Stepwise substitutions in a minibinder against enoyl-CoA hydratase

The target was enoyl-CoA hydratase from Chloroflexota.

Target sequence: MRIAKSSAYFVVGFSGIALAPDSGISIFLPKYIGLGRAQEYFYSNKKISAQLGYEWGLVNQVGGFNYQRLVMQIAADHAKGPREAFAAGKKAFNRAILPNLEDALNYEGILQDVAGKSAEHKEGVKAFFEKRHPRFE

Starting minibinder: SNEEFLRQLAELAIEIDPKLTVERSDDGTRLTVTGPDGRPVFIDPPSASSPAVVFLNLDPDDPPPDIEFIYVDDN

Computed backbone of the complex, before any changes:
């Protein structure tokens, strides 16, 4: 479960330095926001606001000045719930959504090894440290 | 400020329900909120990799994999 501050935004970030999806992004992000939005925001490197993240299902709740109270209220409600049933539900949902996780992570690793050795990635990193726009050829 | 964030959460837990047990992890990086039957909910505070997001976890021994997004707090 994810609870974000109202001032938060999310960036996939990988394409900005000429990298492929990593850390399970290729399997998780489509499941949270749909494949179309996942592709759009990976390719564009655009920001997902906290509000859009809530509307699309990337985060469960958004808190403002009441952020700490919101977090603790949800945690308290869950701590008083049927925890064996909740734990079983978590296992069932994770298995239903992530049946091929190891294969997806392995494939991301293969693709990222290639991307990470590219001249484009070297330029992406160099431009980032020089605080300039990268020049991809 | 994660220290202060966790301290404020622990104080709020007492206000919300004094029957809850709230403890720091051994390394001080998370809270556990335990109900009457002794099973915890884990609160992972904002971190360098997720500076504006809190994770609640009912069973840390059966994780989804960590998702690496770049989370930014633009306060």
């Amino acid at each position: 479960m994810r609870i974000a501050k109202s001032s938060a935004y999310f960036v996939v970030g990988f394409s900005g330095i000429a990298l492929a999806p990593d850390s399970g992004i290729s399997i998780f992000l489509p499941k949270y926001i749909g494949l179309g939005r996942a592709q759009e925001y990976f390719y564009s490197n655009k920001k997902i606001s906290a509000q859009l993240g809530y509307e699309w299902g990337l985060v469960n709740q958004v808190g403002g000045f009441n952020y700490q109270r919101l977090v603790m209220q949800i945690a308290a409600d869950h701590a008083k719930g049927p925890r064996e049933a909740f734990a079983a539900g978590k296992k069932a949902f994770n298995r239903a959504i992530l049946p091929n996780l190891e294969d997806a992570l392995n494939y991301e690793g293969i693709l990222q090894d290639v991307a990470g050795k590219s001249a484009e990635h070297k330029e992406g990193v160099k431009a980032f440290f020089e605080k300039r726009h990268p020049r991809f050829e | 400020s994660n220290e202060e964030f966790l301290r404020q959460l622990a104080e709020l837990a007492i206000e919300i329900d004094p029957k809850l047990t709230v403890e720091r992890s051994d390394d001080g990086t998370r809270l556990t909120v335990t109900g009457p039957d002794g099973r915890p909910v884990f609160i992972d505070p904002p971190s360098a990799s997720s500076p504006a997001v809190v994770f609640l976890n009912l069973d840390p021994d059966d994780p989804p994999p960590d998702i690496e997004f770049i989370y930014v707090d633009d306060n």

All structures and effects on binding described here were computed, not measured.

Step 1 made G35E/V41I in the starting design, the initial template. Binder Gly35 had grazed target Ala79, while Val41 rested against target Ala75, His78 and Ala79. The model judged the variant less likely to bind, and the template was kept. No reliable complex emerged, so the new contacts were unknown. Both substitutions added bulk near the same target helix and may have crowded it.

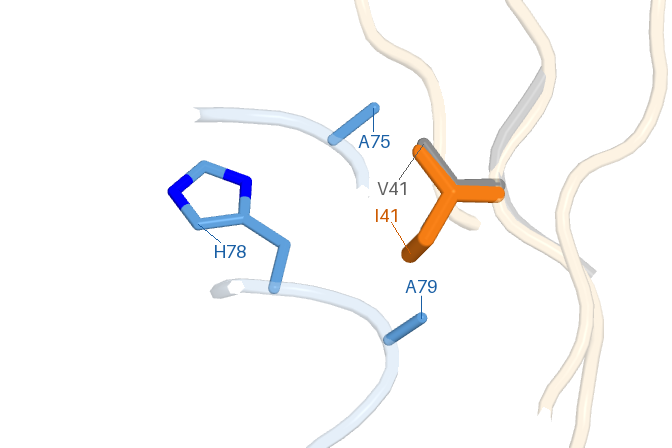
V41I beside target Ala75, His78 and Ala79, with the old side chain gray, the new one orange and target residues blue. These views use one predicted model apiece and draw its polar contacts as dashes; the discussion ignores those that don't recur across predictions.

Step 2 tried E15K in the binder's first helix, where Glu15 formed a salt bridge with target Arg69. Binding became less likely, by the model, and Glu15 stayed. The variant could not be placed with confidence, but the charge reversal probably turned an attraction to the arginine into repulsion.

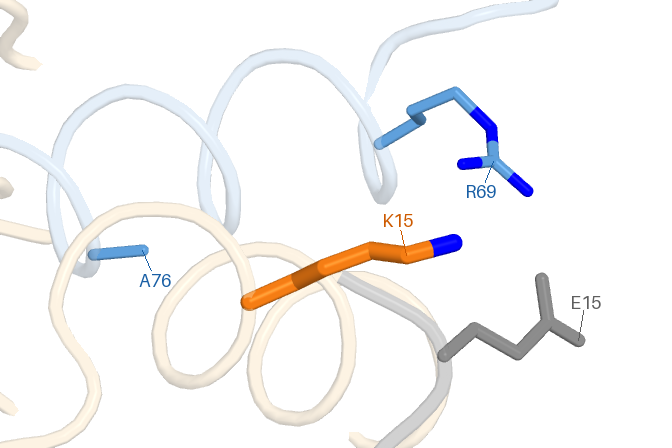
E15K near target Arg69 and Ala76, with the variant laid onto the template's pose.

Step 3 changed the next binder residue with I16K. Ile16 had lain against target Met72 and Gln73. This design was less likely to bind in the model and was set aside. Its position on the target was uncertain, though a charged lysine would plausibly cover the greasy methionine less well than isoleucine did.

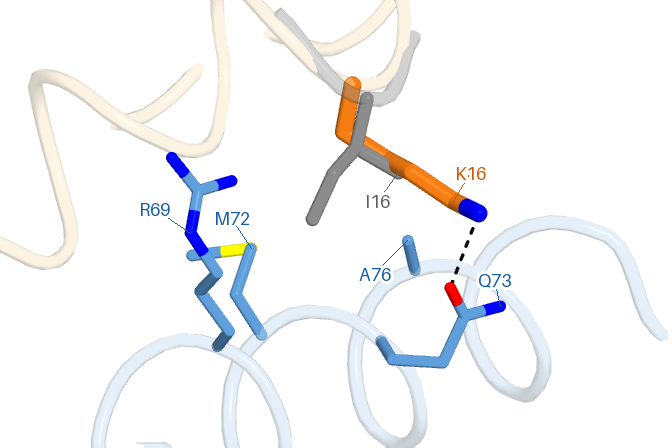
I16K with target Arg69, Met72, Gln73 and Ala76.

Step 4 combined L20F/V54W/V72A. Binder Leu20 touched target Ala76, and Val72 skimmed target Ser7, Ala8 and Tyr9. Binder Val54 paired its backbone with target Ile3, hydrogen-bonded to target Tyr67 and nestled against that residue and Val71. The predicted chance of binding fell, and all three were dropped. There was no dependable structure to inspect. Tryptophan may have been too large for the valine's site, but its effect could not be separated from the others.

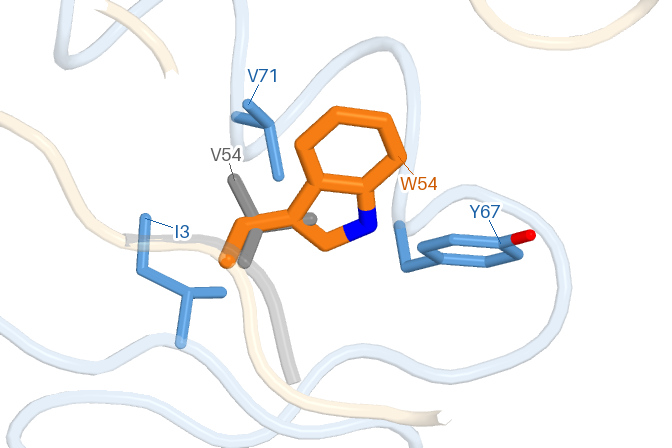
V54W among target Ile3, Tyr67 and Val71.

Step 5 introduced L12F/I43F. Binder Leu12 had contacted target Gln68, Arg69 and Met72, and binder Ile43 had contacted target Val71 and Ala75. The model rated the pair less likely to bind, leaving the template unchanged. It gave no trustworthy arrangement, so it is only an inference that rigid rings fitted this helix less well than aliphatic side chains.

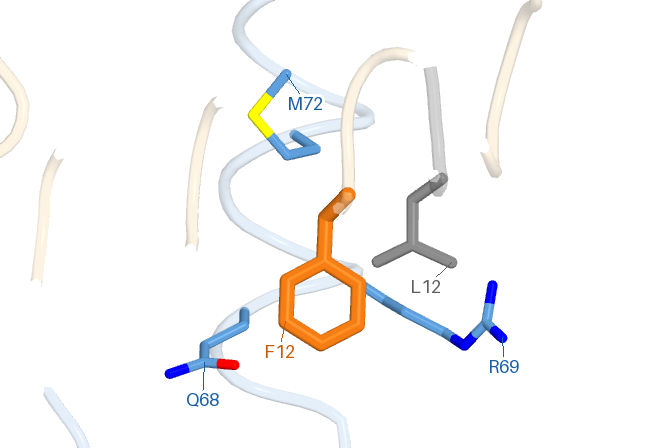
L12F beside target Gln68, Arg69 and Met72.

Step 6 made D73Y in the binder's last strand, where Asp73 had a salt bridge to target Lys5 and a hydrogen bond to target Ser7. By the model, the variant was more likely to bind, and it became the template. Tyr73 paired its backbone with target Tyr9 and lay against Tyr9 and Val11. Nearby, binder Phe69 gained contact with target Phe28, Ile70 with target Ile25, and Asp74 with target Ser7, although binder Asp59 lost its salt bridge to target Lys91. Strand pairing and nonpolar burial apparently outweighed the lost charge pairs.

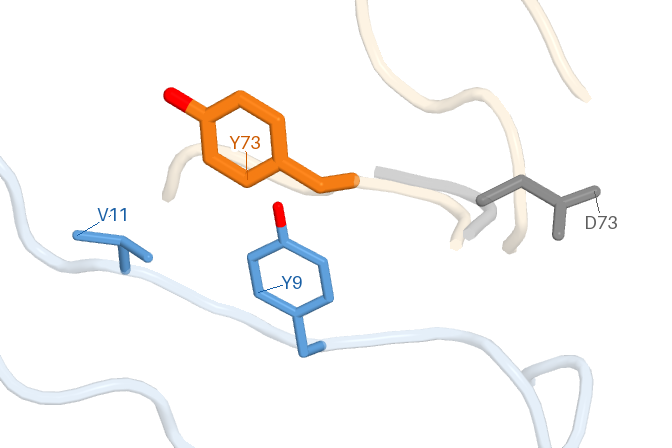
D73Y with target Tyr9 and Val11, the old binder laid onto the new pose.

Step 7 tested I43M/N75L. Binder Ile43 sat against target Val71 and Ala75, while the terminal Asn75 shared a backbone hydrogen bond with target Ser7 and leaned on target Tyr9. Binding was predicted to be less likely, so neither was retained. The modelled complex was too uncertain to show why. Either the greater flexibility of methionine or the loss of a polar end residue could have mattered.

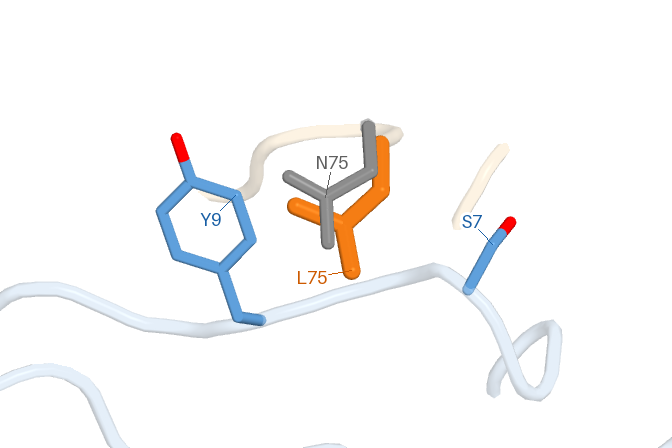
N75L beside target Ser7 and Tyr9.

Step 8 applied R39K/P40A to the binder's third strand. Arg39 had touched target Arg83, and Pro40 had no consistent partner. The model found this design more likely to bind, and both substitutions entered the template. Lys39 still met target Arg83, which Ala40 now brushed. Binder Pro51 and Ala52 gained backbone hydrogen bonds to target Tyr67, while some packing elsewhere was lost. Removing proline may have let the strand settle, but neither substitution was tested alone.

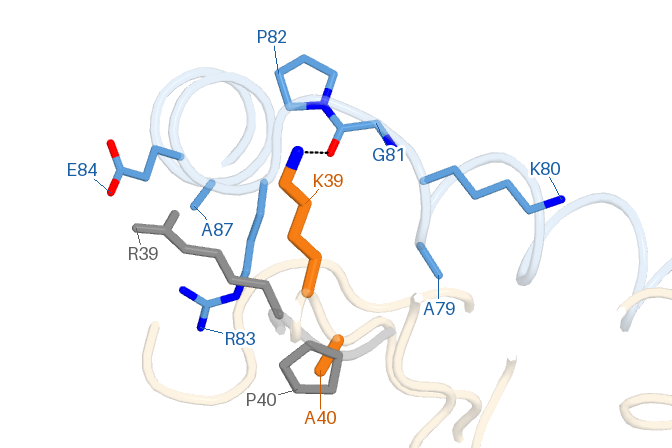
R39K/P40A near target Ala79, Lys80, Arg83 and Ala87.

Step 9 was A52V. Binder Ala52 touched target Ala8 and used its backbone to hydrogen-bond with target Lys5 and Tyr67. The substitution made binding less likely in the model, and alanine stayed. Valine preserved those contacts and added packing on target Lys5, but neighbouring binder Pro51 lost its bond to target Tyr67. The branched side chain may have shifted the loop, and extra contact was evidently no guarantee of improvement.

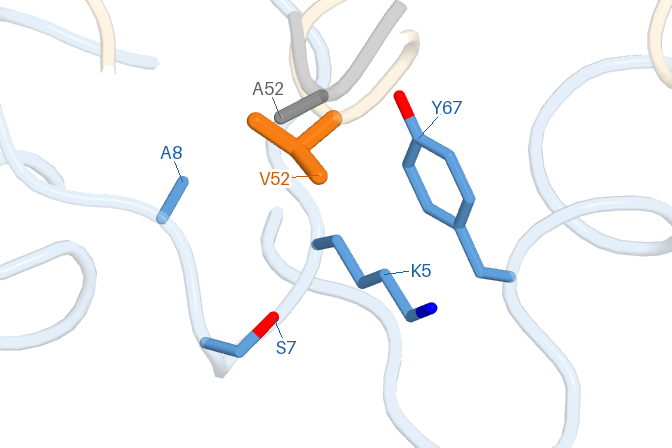
A52V with target Lys5, Ser7, Ala8 and Tyr67.

Step 10 placed L58Y in a binder loop, where Leu58 rested on target His78 and Phe86. The modelled likelihood of binding was about the same, so the template did not change. Tyrosine kept both contacts and added a hydrogen bond to His78. That bond may only have repaid the cost of taking polar groups out of water.

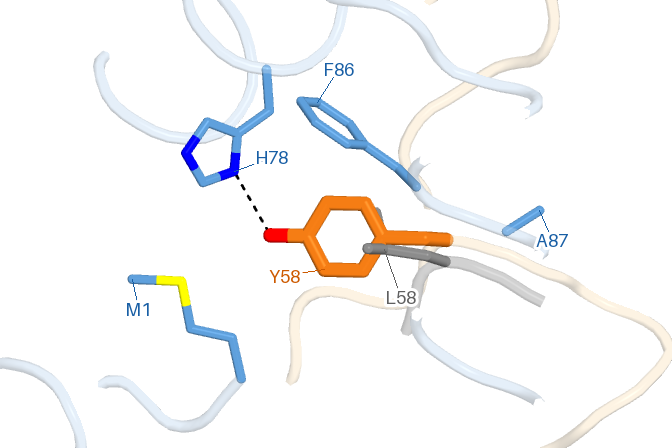
L58Y among target Met1, His78, Phe86 and Ala87.

Step 11 combined P51G/F55D/L58Y. The backbone of binder Pro51 bonded to target Tyr67, Phe55 lay against target Arg2, and Leu58 met target His78 and Phe86. Together the substitutions made the design more likely to bind, by the model, and all were carried forward. Gly51 kept the backbone bond, and Asp55 formed a salt bridge with target Arg2. Binder Tyr58 hydrogen-bonded to target His78 and, through its backbone, to Arg83, while packing against both and against Phe86 and Ala87. Since L58Y alone had made little difference, the gain probably needed the new charge pair, the flexible glycine or their interplay with tyrosine.

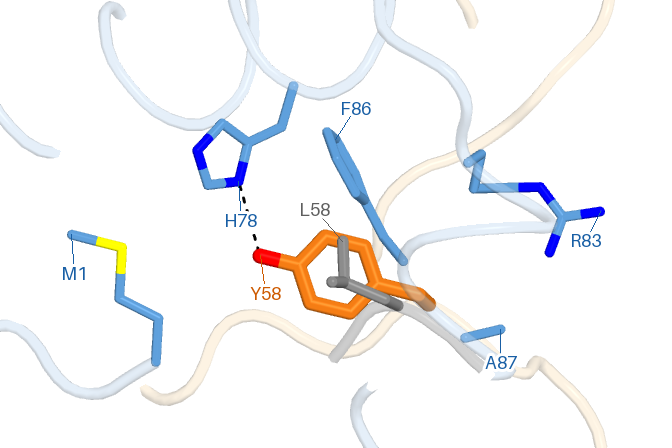
L58Y among target Met1, His78, Arg83, Phe86 and Ala87.

Step 12 tried Q8E/A52V/I67L. Binder Gln8 hydrogen-bonded to target Gln68, Ala52 made backbone bonds to target Lys5 and Tyr67, and Ile67 touched target Phe28. The model considered the result far less likely to bind, and it was discarded. Glu8 kept its bond, and Val52 added packing on target Lys5 and Ala8, but Leu67 left Phe28 and only grazed target Arg2. Binder Tyr58 lost its backbone bond to target Arg83, and binder Phe69 parted from target Phe14. These scattered losses may have added up, though none could be pinned on one substitution.

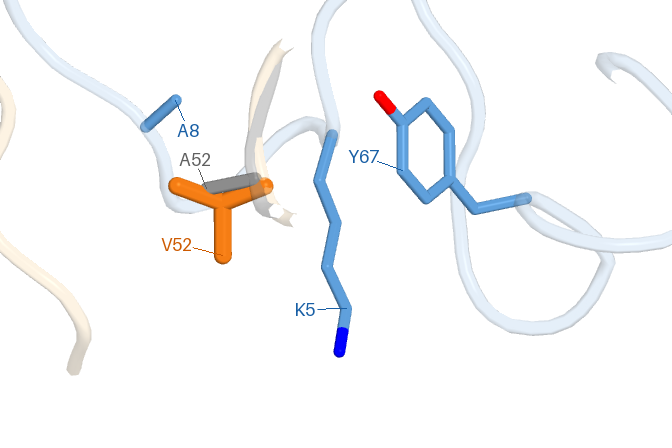
A52V beside target Lys5, Ala8 and Tyr67.

Step 13 made R24I/A52V/P63R. Binder Arg24 and Pro63 had no lasting contact with the target, while Ala52 held its backbone bonds to target Lys5 and Tyr67. This variant was predicted to be about as likely to bind as the template, which was kept. Ile24 and Arg63 found no steady partners, and Val52 again pressed on target Lys5 and Ala8. Among other shifts, binder Asp62 gained a salt bridge to target Lys90 as Asp74 lost one to target Lys5. The contacts did not explain why valine was tolerated in this company.

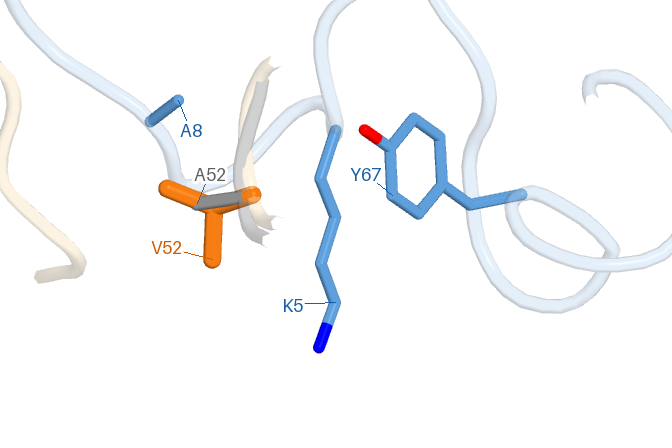
A52V with target Lys5, Ala8 and Tyr67.

Step 14 introduced L12Q/I16Y/E68M. Binder Leu12 lay on target Gln68 and Arg69, Ile16 lay on target Met72 and Gln73, and binder Glu68 had no regular partner. Binding became far less likely by the model's estimate, and the template stood. Gln12 scarcely reached the leucine's former partners, Tyr16 extended its contacts to target Ala76, and Met68 remained unengaged. The salt bridge from binder Glu15 to target Arg69 disappeared, as did contacts from binder Val53 to target Arg2 and Tyr67. A polar residue beside a bulky ring may have unseated the binder helix.

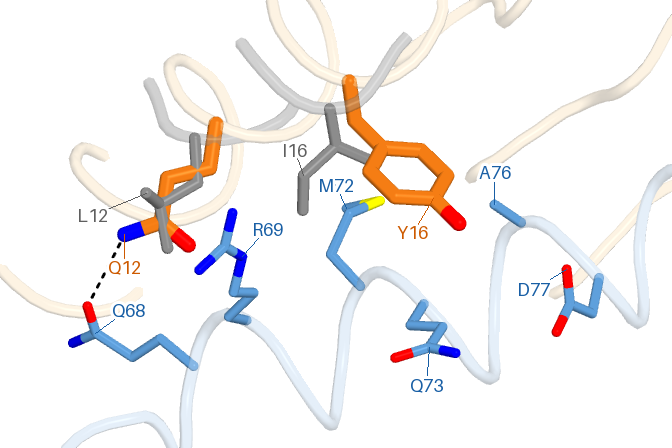
L12Q/I16Y facing target Gln68, Arg69, Met72, Gln73 and Ala76.

Step 15 examined I67L alone, replacing the binder isoleucine that touched target Phe28. The model saw essentially no change in the likelihood of binding, and isoleucine was retained. Leu67 settled against target Arg2 and Phe10, while binder Asp66 took over the contact with Phe28, perhaps an even trade. This substitution by itself therefore did not account for the large drop in step 12.

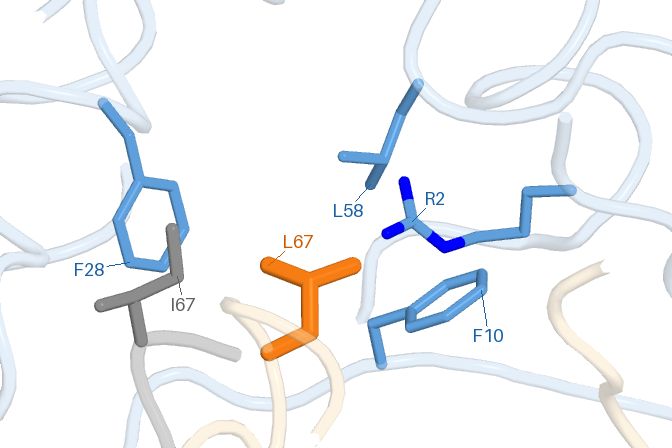
I67L with target Arg2, Phe10, Phe28 and Leu58, the old binder laid onto the new pose.

Step 16 paired D37E/D55K. Binder Asp37 had no stable target contact, whereas Asp55 formed the salt bridge with target Arg2. The variant came out less likely to bind in the model and was not adopted. Glu37 stayed free, Lys55 only skimmed target Met1 and Arg2, and binder Val53, Tyr58 and Phe69 lost contacts. Putting a positive charge beside the arginine was the likelier cause, although D37E was not ruled out.

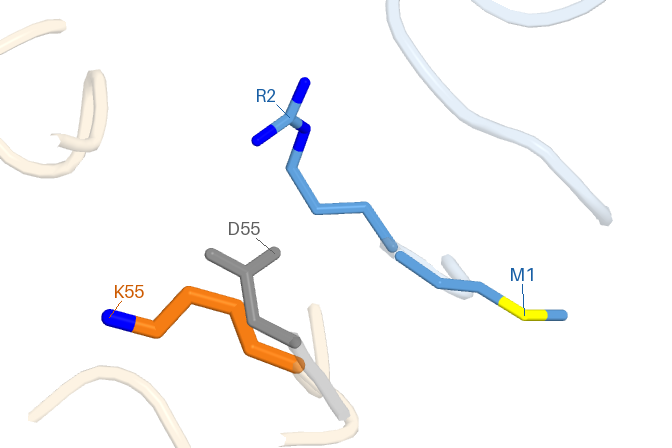
D55K beside target Met1 and Arg2.

The best design was the template from step 11, carrying R39K/P40A/P51G/F55D/L58Y/D73Y. By the model, it was far more likely to bind than the starting design, and its interface was predicted with confidence.

Final minibinder: SNEEFLRQLAELAIEIDPKLTVERSDDGTRLTVTGPDGKAVFIDPPSASSGAVVDLNYDPDDPPPDIEFIYVYDN

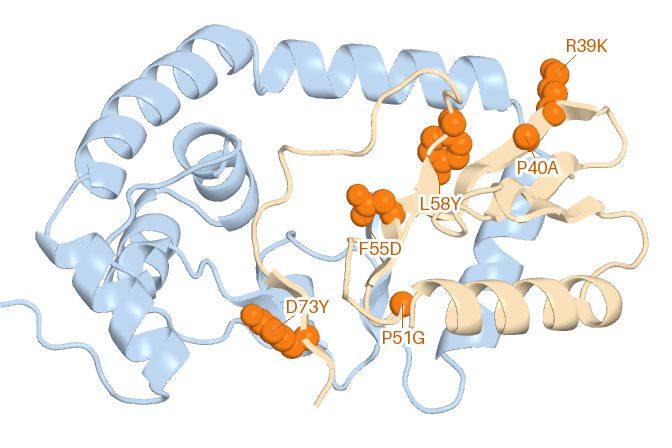
The final complex, with the target pale blue, the binder pale orange and side chains that differ from the start as orange spheres.

Against the target helix running from Tyr67 to Lys80, the predictions favored aliphatic side chains at binder positions 12, 16, 41, 43 and 54, with Glu15 opposite target Arg69. Every variant that put aromatic, polar or reshaped side chains at those aliphatic positions fared worse, though most carried several substitutions. Along the target's N-terminal strands, the favored design paired its backbone through binder Ala52, Val54, Leu56, Tyr71, Tyr73 and Asn75. Tyrosine at binder position 73, over target Tyr9 and Val11, was the only gain traced to a single substitution.

The predictions also favored two sets of binder residues, each supported only as a group: Lys39 with Ala40 near target Arg83, and Gly51 with an acidic Asp55 facing target Arg2 and Tyr58 against target His78 and Phe86. They argued against lysine at binder positions 15, 16 and probably 55, and gave no reason to enlarge Ala52.